A protein surface that mixes charged and oily side chains poses a double problem: a binder must cover the hydrocarbon while replacing the water stripped from nearby charges. The largely helical site considered here, on a bacterial DUF1801 domain-containing protein, was such a surface, and the binder was an antibody Fv. All structures and outcomes below were computed, and real binding may differ.

Target sequence: MSPAPQPHIPEVEAWFATTGDREPDLRAVDALIREHAPHLRPAMSGDMIGYGLIDYRPRSAKETRQLPILSLANQKRHMSLYACAVIDGEYVAELYADRLGSVSCGKSCIRFTRADRLDQAGLAEMLATIDERYARGDTLYG

Starting Fv: VH: DVQLQESGPGLVKPSQSLSLTCTVTGYSITDALFLNWIRQFPGNKLEWMGYIGNQGYTQYNPSLKSRISITRDTSKNQFFLQLNSVTTEDTATYYCAIMRRRFDYWGQGTLVTVSA VL: DIVLTQSPTIMSVSPGEKVTLTCSASSSVDSNNFYWYQQKPGSSPKVWIYSASKLASGVPARFSGSGSGTSYSLTISSMEAEDAASYFCLQTSLDGWTFGGGTKLELK

Here is the predicted structure of the unmutated complex.
């Protein structure tokens, strides 16, 4: 068995405490994100864990905002991994949709009911791809 | 311009291994998400053989999984096919391809004949 | 393995006619994982339609795709000489990617 991952900051740990029966699944996905996308630092982003904050200025906004490249959410009917990364004009989650397992994929949203429905190898490859491009300074938001 | 070029022996004897190289120019294979090998048999049937991802992960056609290997060399911008224990049924035109949803890049194909 | 069946093997069509090519799957395929490829003699295949209904880069607007589950089609609203080619369907899945056997579309 692998050693347990290091604890998150208190705000993220408190978020996990609110997730009930889904905590093991959410922690499993979080562990994969931390393992395969280590440059995407975690922090709370609203009601979600955000990974890899980037500066973003919406066309209608006067100010730059910080938005996460990945977000892990606990929602009413499912859990979600949001991947806002774009490569060559396509969302990475759509490019990897064939490799992610028995899950529902939208443009930037991977919906799952249990962590074991995700294909760990496909997810790991997607995460590592995003992390590598982030670390080398690529523009990842669209 | 992006170009892919297959190279390797055009004739292989049964029971030996088929080895092909795909050389890519105009595009870094470290940027390509899915590096594929596809073959086309006499009679035009296409078969996806497998791919290697830009992080080195592979997926293979289950019918070939016991005898196929796809590898890459990023320093040479090349990726490779090895198919072991070939028979005359492996005679086909072999393509390398970078496959994306909205577009793809394919080599011109190379005929490999398996014959005694 | 999901088997994709395309019939007929050859179809001859006059210029200006509407063309419909069909592909049926032995079990349900997610339409996001369904593709059409075009191949002309002497050339490698090219992606033509992705996600069942979306046109690949550079594909003329006279082409369209539709379908879900086990039944998919590619339609050409008005046949042109340059459309004469072989067309293959493809499904992608974790269990393996499979192509259909192809339909050769000829100009009368």
């Amino acid at each position: 068995m692998s050693p347990a991952p290091q604890p998150h900051i208190p705000e993220v740990e408190a978020w996990f405490a609110t997730t009930g029966d889904r905590e093991p699944d959410l922690r499993a996905v979080d562990a994969l994100i931390r393992e395969h996308a280590p440059h995407l630092r975690p922090a709370m982003s609203g009601d979600m864990i955000g990974y890899g904050l980037i500066d973003y200025r919406p066309r209608s906004a006067k100010e730059t905002r910080q938005l996460p490249i990945l977000s892990l959410a606990n929602q009413k009917r499912h859990m979600s991994l949001y991947a806002c990364a774009v490569i060559d004009g396509e969302y990475v989650a759509e490019l990897y949709a064939d490799r992610l397992g028995s899950v529902s994929c939208g443009k930037s949203c991977i919906r799952f009911t249990r962590a074991d429905r995700l294909d760990q190898a496909g997810l790991a490859e997607m995460l590592a791809t995003i992390d590598e491009r982030y670390a080398r300074g690529d523009t990842l938001y669209g | 311009d992006v170009q892919l070029q297959e190279s390797g022996p055009g004739l292989v004897k049964p029971s030996q291994s088929l080895s092909l190289t795909c050389t890519v120019t105009g595009y870094s294979i470290t940027d390509a998400l899915f590096l594929n090998w596809i073959r086309q048999f006499p009679g035009n049937k296409l078969e996806w053989m497998g791919y290697i991802g830009n992080q080195g992960y592979t997926q293979y056609n289950p019918s070939l999984k016991s005898r196929i290997s796809i590898t890459r060399d990023t320093s040479k911008n090349q990726f490779f096919l090895q198919l072991n224990s070939v028979t005359t049924e492996d005679t086909a035109t072999y393509y390398c391809a970078i496959m994306r949803r909205r577009f793809d890049y394919w080599g011109q194909g190379t005929l490999v004949t398996v014959s005694a | 393995d999901i088997v994709l069946t395309q019939s007929p093997t050859i179809m001859s069509v006059s210029p200006g006619e509407k063309v419909t090519l069909t592909c049926s799957a032995s079990s349900s395929v997610d339409s996001n994982n369904f593709y059409w490829y075009q191949q002309k003699p002497g050339s490698s295949p090219k992606v033509w339609i992705y996600s069942a209904s979306k046109l690949a880069s550079g594909v003329p607007a006279r082409f369209s795709g539709s379908g879900s589950g086990t039944s998919y089609s590619l339609t050409i609203s008005s046949m042109e000489a340059e459309d004469a080619a072989s067309y293959f369907c493809l499904q992608t899945s974790l269990d393996g990617w499979t192509f259909g056997g192809g339909t050769k579309l000829e100009l009368k």

The prefixes H: and L: mark heavy- and light-chain residues, numbered sequentially along each chain; unprefixed residues belong to the target. The starting Fv served as the initial running best.

The first mutant carried H:F34H in CDR-H1, where H:Phe34 lay against Leu95, Tyr96 and Arg99. The predicted result was a sharp deterioration in binding. The mutant could not be placed reliably on the target. Histidine is smaller and more polar than phenylalanine, and probably made a poor cover for this hydrophobic patch.

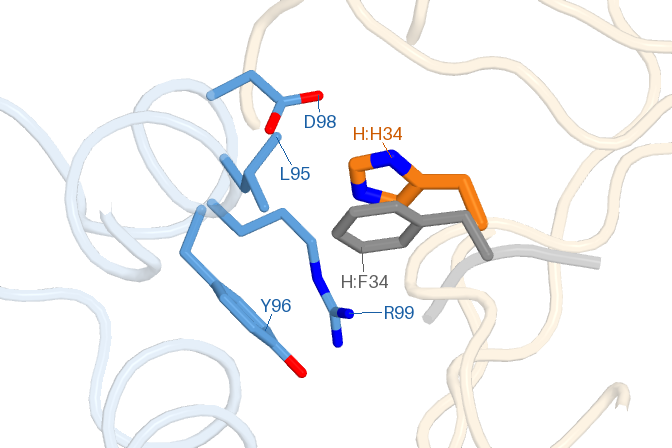
H:F34H beside Leu95, Tyr96, Asp98 and Arg99, with the old side chain gray, the new one orange and target residues blue. Throughout, dashed lines are the polar contacts of just the one model drawn; the text goes by what most predictions agree on, which may be fewer bonds.

H:Y51G and H:G53S were combined in CDR-H2. H:Tyr51 rested on Arg99 and hydrogen-bonded to it, while H:Gly53 only grazed Glu125. In a word, the prediction was worse, and by a wide margin. No dependable binding mode emerged. Removing the tyrosine side chain may have left Arg99 unsupported, although serine could also have crowded the loop.

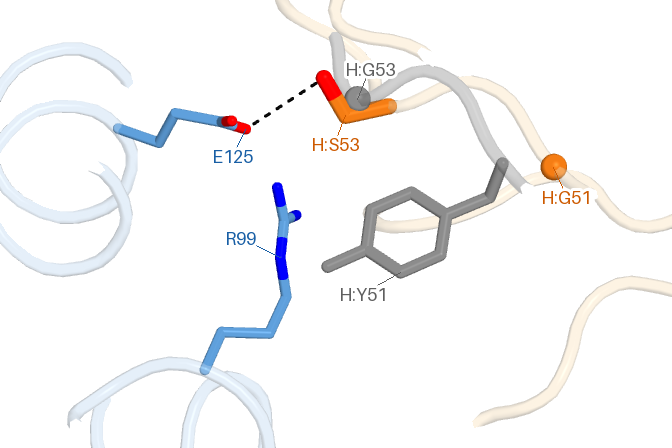
H:Y51G and H:G53S, with Arg99 and Glu125.

H:D31S and H:R100K altered charged residues. H:Asp31 formed salt bridges with Arg133 and Arg136. H:Arg100, in CDR-H3, paired with Asp88, hydrogen-bonded to the Ile87 backbone and leaned on Leu95. The target was expected to find this mutant a much looser partner. Its position was uncertain. Serine lacks aspartate's charge, and lysine lacks arginine's flat, hydrogen-bonding guanidinium group; either loss might have been responsible.

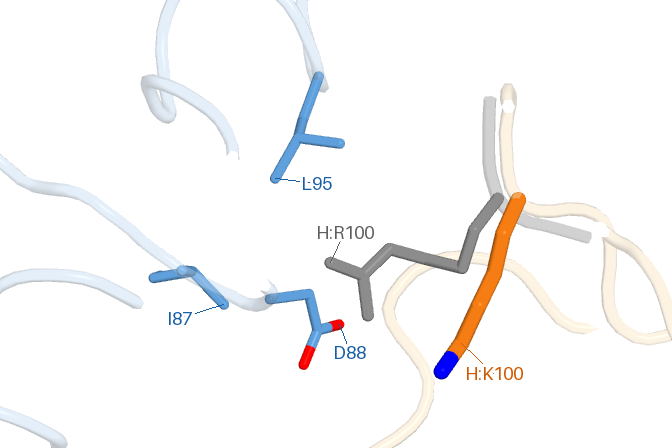
H:R100K, with Ile87, Asp88 and Leu95.

H:L33Y replaced a CDR-H1 leucine that touched Leu95. This mutant was predicted to come out behind the running best. The tyrosine kept that contact, reached Thr129 and hydrogen-bonded to Asp88, but H:Arg102 ceased to lie against Glu90, and L:Leu94 against Arg99. The bulkier ring may have gained its contacts by shifting the rest of the interface.

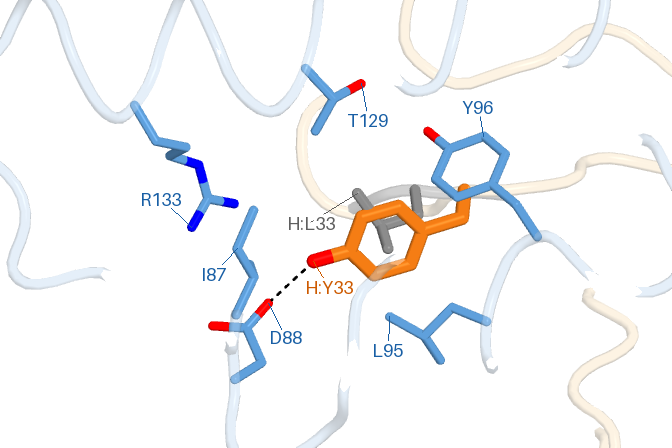
H:L33Y, with Ile87, Asp88, Leu95, Tyr96, Thr129 and Arg133.

H:N54R and H:Y57F returned to CDR-H2. H:Asn54 hydrogen-bonded to Thr129 and, through backbone, to Glu125, while H:Tyr57 contacted Arg99, Ala121 and Glu125. Modelled binding deteriorated greatly. The complex had no well-defined arrangement. A long cation near Arg133 and Arg136 was a plausible culprit, but the mutations were not separated.

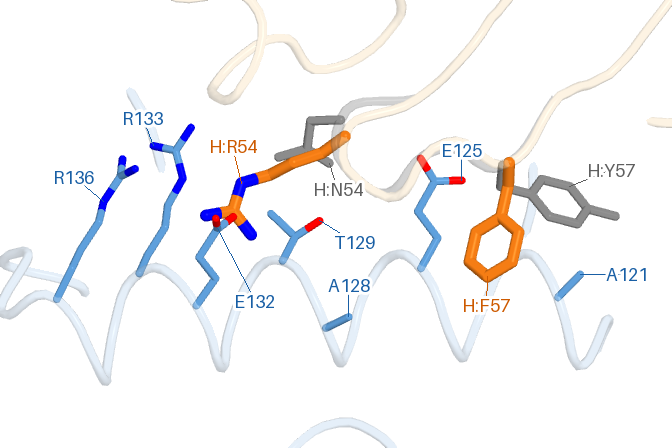
H:N54R and H:Y57F laid onto the earlier design's pose, with Ala121, Glu125, Thr129, Arg133 and Arg136.

The next mutant combined H:N54G, H:Q55H, H:R100S and H:R102Y. Besides the contacts of H:Asn54 and H:Arg100, these put in play those of H:Gln55, which lay along Glu125, Ala128 and Thr129 and hydrogen-bonded to Glu132, and H:Arg102, which engaged Glu90 and the Asp88 backbone. The computed verdict was far worse. No trustworthy complex was obtained. Stripping positive charge from opposite the acidic loop probably contributed, though no single mutation could be blamed.

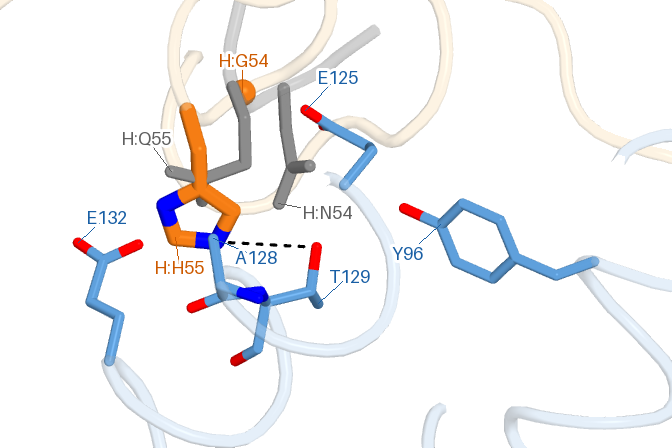
H:N54G and H:Q55H, with Tyr96, Glu125, Ala128, Thr129 and Glu132.

L:W97E changed a CDR-L3 tryptophan that just brushed Asp98. The model made this a much tighter partner, and it became the running best. The glutamate sat near the like charge of Asp98, so local contacts did not explain the gain. Elsewhere, H:Leu33 reached Ile87, H:Arg101 met Glu94, and H:Arg102 made a backbone hydrogen bond with Glu90. Removing the bulky indole perhaps allowed the Fv to settle differently.

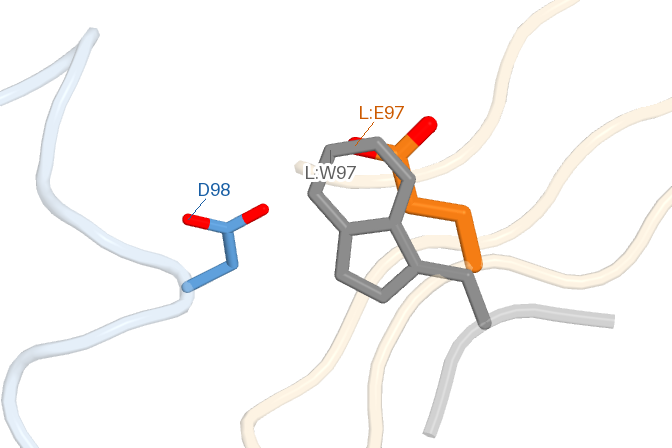
L:W97E, with Asp98.

On this new background, H:R100Y replaced an arginine that now bridged both Asp88 and Glu90 while still contacting Leu95 and the Ile87 backbone. It was expected to fall far behind the running best. The mutant could not be docked with confidence. This lone substitution suggested that a large side chain able to hydrogen-bond was not enough: the acidic loop apparently needed arginine's charge and shape.

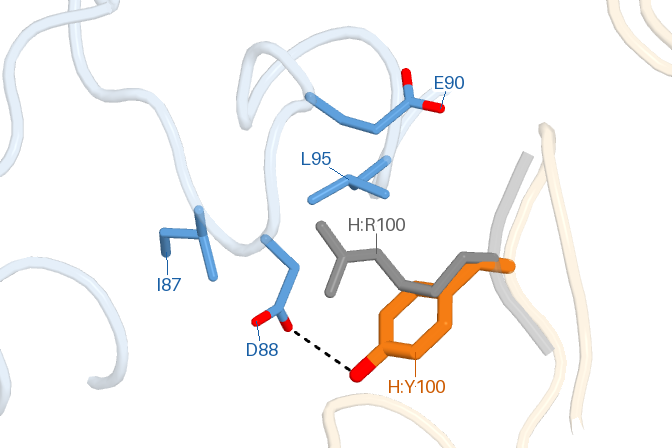
H:R100Y, with Ile87, Asp88, Glu90 and Leu95.

H:D31W was paired with H:N54S. H:Asp31 still bridged Arg133 and Arg136, though it also lay near Asp138, and H:Asn54 hydrogen-bonded to Thr129. Predicted binding fell steeply. Serine preserved the Thr129 bond, whereas tryptophan merely lay against the arginines, and H:Arg101 lost touch with Glu94 and Leu95. The missing salt bridges seemed the likelier cause, despite a new one between L:Glu97 and Arg99.

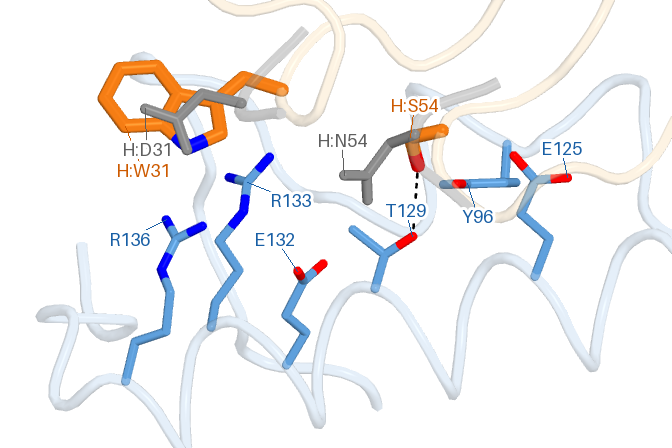
H:D31W and H:N54S, with Glu125, Thr129, Arg133 and Arg136.

H:L33F, H:G53N, H:R100I and L:N33S came together. H:Leu33 touched Ile87 and Leu95, H:Gly53 skimmed Glu125, H:Arg100 held the acidic loop, and L:Asn33 in CDR-L1 rested on Asp98. The prediction was again much worse. No reliable orientation was found. Isoleucine could not pair with carboxylates, and a ring at H:33 may have added crowding, but their shares remained unknown.

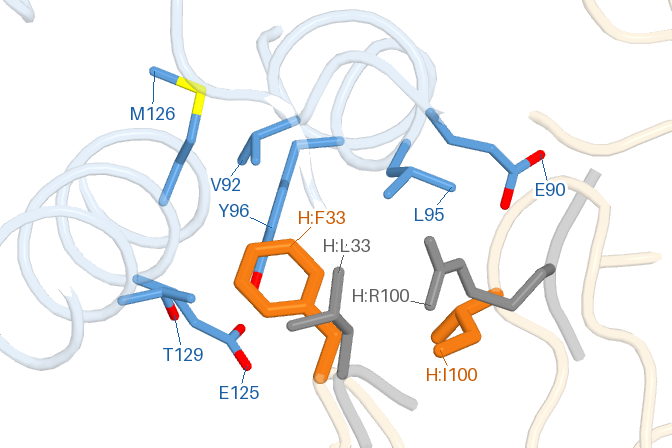
H:L33F and H:R100I laid onto the earlier design's pose, with Glu90, Val92, Leu95, Tyr96 and Thr129.

Another mutant carried H:R100E, H:R101E, L:N33Q and L:T92K. Next to H:Arg100 and its salt bridges, H:Arg101 contacted Glu90, Glu94 and Leu95; L:Asn33 and L:Thr92 both met Asp98, the latter with a hydrogen bond. A far looser partnership was predicted. The binding mode was unresolved. Glutamates facing Asp88, Glu90 and Glu94 would probably have been repelled, obscuring any light-chain effect.

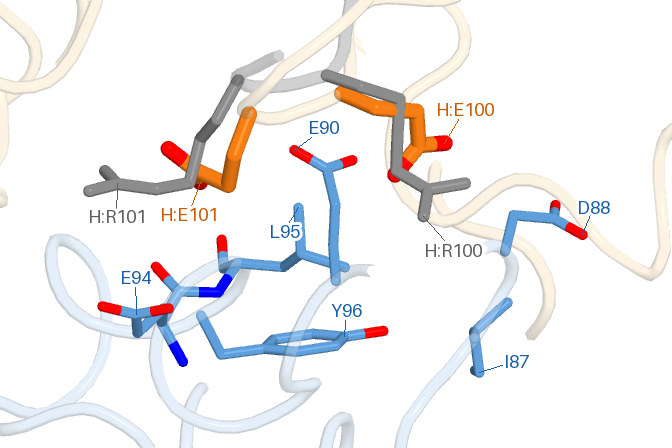
H:R100E and H:R101E laid onto the earlier design's pose, with Asp88, Glu90, Glu94 and Leu95.

H:Y57F, H:M99R, H:R101N and L:T92R were then introduced. H:Tyr57 lay on Ala121 and Glu125, H:Met99 had no persistent target contact, H:Arg101 touched Glu90, Glu94 and Leu95, and L:Thr92 hydrogen-bonded to Asp98. The mutant came out ahead in the prediction and became the running best.

H:Phe57 now covered Ala124, Glu125 and Ala128, and L:Arg92 formed a salt bridge with Asp98. H:Asn101 retained the Leu95 contact and the backbone bond with Glu90, while L:Lys54 paired with Glu94. H:Arg99 made no steady contact. A nonpolar ring over alanines and the new charge pairs plausibly helped, but credit belonged to the set. Evidently H:Y57F, seen earlier with H:N54R, could be accommodated.

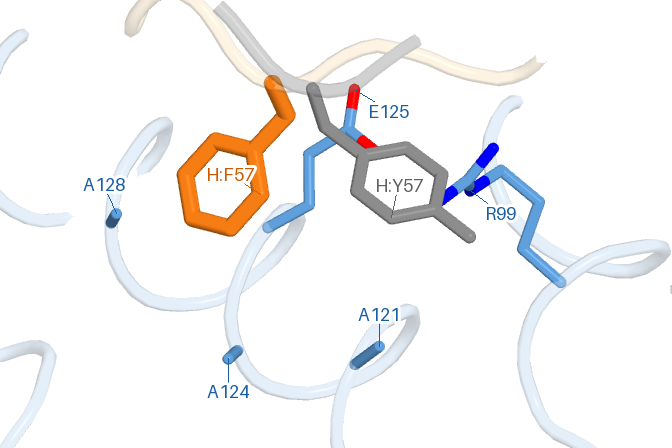
H:Y57F, with Arg99, Ala121, Ala124, Glu125 and Ala128.

H:Q59Y and L:E97Y followed. H:Gln59 lay against Arg99, and L:Glu97 by now had no lasting target contact. Predicted binding improved, and both mutations were carried forward. H:Tyr59 kept the Arg99 contact, while L:Tyr97 rested on Asp98 and hydrogen-bonded to it. Tyrosine can lie flat against arginine or donate a hydrogen bond to a carboxylate, so either might have helped.

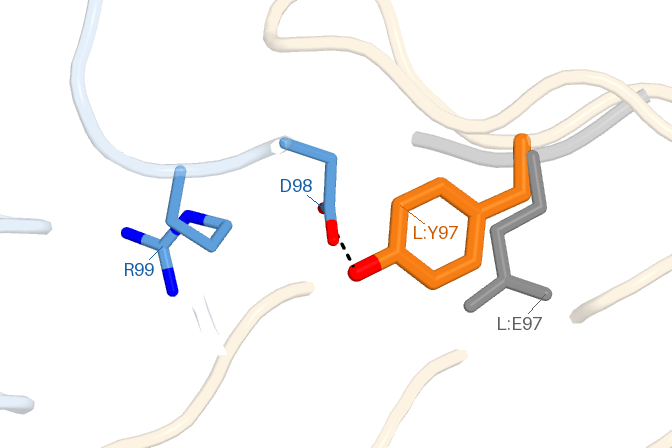
L:E97Y, with Asp98 and Arg99.

The next combination was H:T30V, H:R102I, L:K54R and L:S93L. H:Arg102 engaged Glu90, and L:Lys54 in CDR-L2 paired with Glu94. H:Thr30 only grazed Arg133 and Arg136, as L:Ser93 did Asp98. The computed outcome was worse. L:Leu93 remained marginal, and the other new residues made no steady contact, even the still-cationic L:Arg54. H:Arg100 also lost its bond to the Ile87 backbone. A weakened hold on the acidic residues was the likely reason.

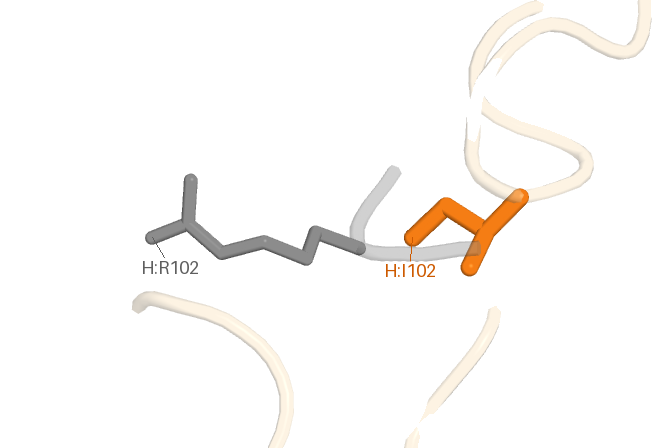
H:R102I, with the old binder laid onto the new pose and no target residue close enough to be drawn.

H:T30A, H:A32L, L:L94F and L:Y97N were made together. H:Thr30 and H:Ala32 sat at the fringe near Arg133, L:Leu94 touched Arg99 and Asp119, and L:Tyr97 engaged Asp98. The target was expected to hold this mutant far more loosely. Neither new heavy-chain residue made steady contact. L:Phe94 exchanged Arg99 for Gly101, and L:Asn97 kept the Asp98 hydrogen bond without the ring's packing. H:Tyr51 lost its bonds to Arg99 and Glu125 while gaining one to Asp98, suggesting an unfavorable rearrangement around Arg99.

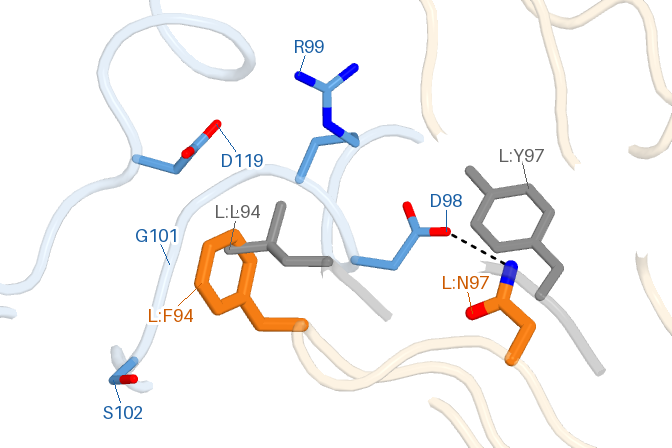
L:L94F and L:Y97N, with Asp98, Arg99, Gly101, Ser102 and Asp119.

H:L33I exchanged a leucine, now touching only Ile87, for its isomer. It was predicted to come out about level with the running best, which was retained. Isoleucine kept Ile87 and added Tyr96 without clear benefit. Unlike tyrosine, an aliphatic residue of the same size apparently fitted without disruption.

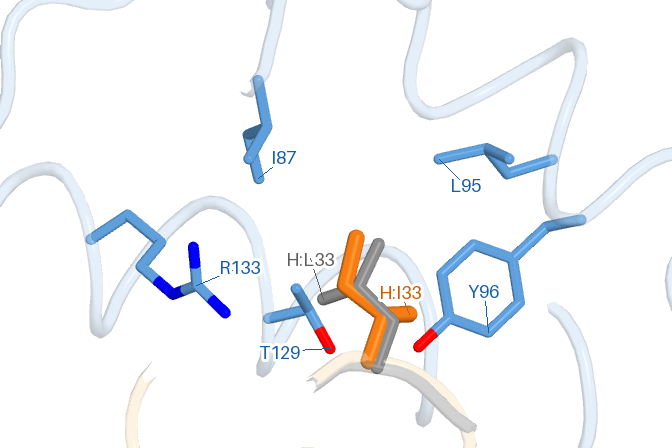
H:L33I, with Ile87, Leu95, Tyr96, Thr129 and Arg133.

The best design overall therefore carried H:Y57F, H:Q59Y, H:M99R, H:R101N, L:T92R and L:W97Y, the last reached by way of glutamate. It was predicted to bind far better than the starting Fv, with a confidently modelled interface.

Final Fv: VH: DVQLQESGPGLVKPSQSLSLTCTVTGYSITDALFLNWIRQFPGNKLEWMGYIGNQGFTYYNPSLKSRISITRDTSKNQFFLQLNSVTTEDTATYYCAIRRNRFDYWGQGTLVTVSA VL: DIVLTQSPTIMSVSPGEKVTLTCSASSSVDSNNFYWYQQKPGSSPKVWIYSASKLASGVPARFSGSGSGTSYSLTISSMEAEDAASYFCLQRSLDGYTFGGGTKLELK

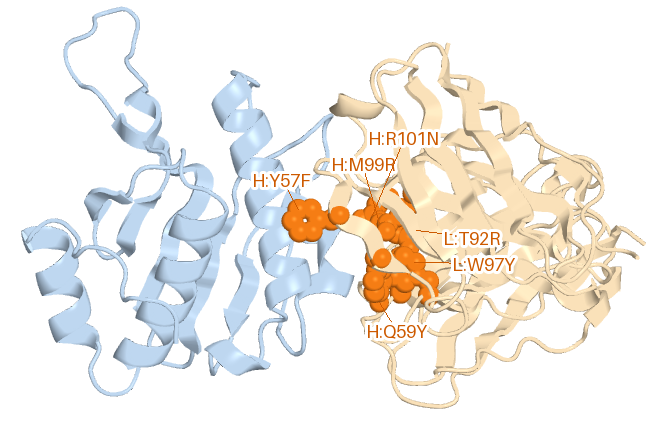
The whole final complex, with the target pale blue, the binder pale orange and side chains that differ from the start as orange spheres.

The predictions favored a hydrophobic center flanked by matched charges. The clearest single-mutation evidence supported phenylalanine at H:34 over Leu95 and Tyr96, arginine at H:100 facing Asp88 and Glu90, and leucine or isoleucine at H:33. Combined mutants pointed less firmly to aspartate at H:31 for Arg133 and Arg136, H:Arg102 and L:Lys54 for Glu90 and Glu94, tyrosines at H:51 and H:59 with L:Leu94 around Arg99, and H:Phe57 over Ala124 and Ala128. Beside Asp98, they favored L:Arg92 and L:Tyr97.

The models argued against a polar ring at H:34, aromatic bulk at H:33, tryptophan at L:97, acidic residues facing the acidic loop, and giving up salt bridges for packing alone. Added contacts did not by themselves improve predicted binding, particularly when established ones were lost in the exchange.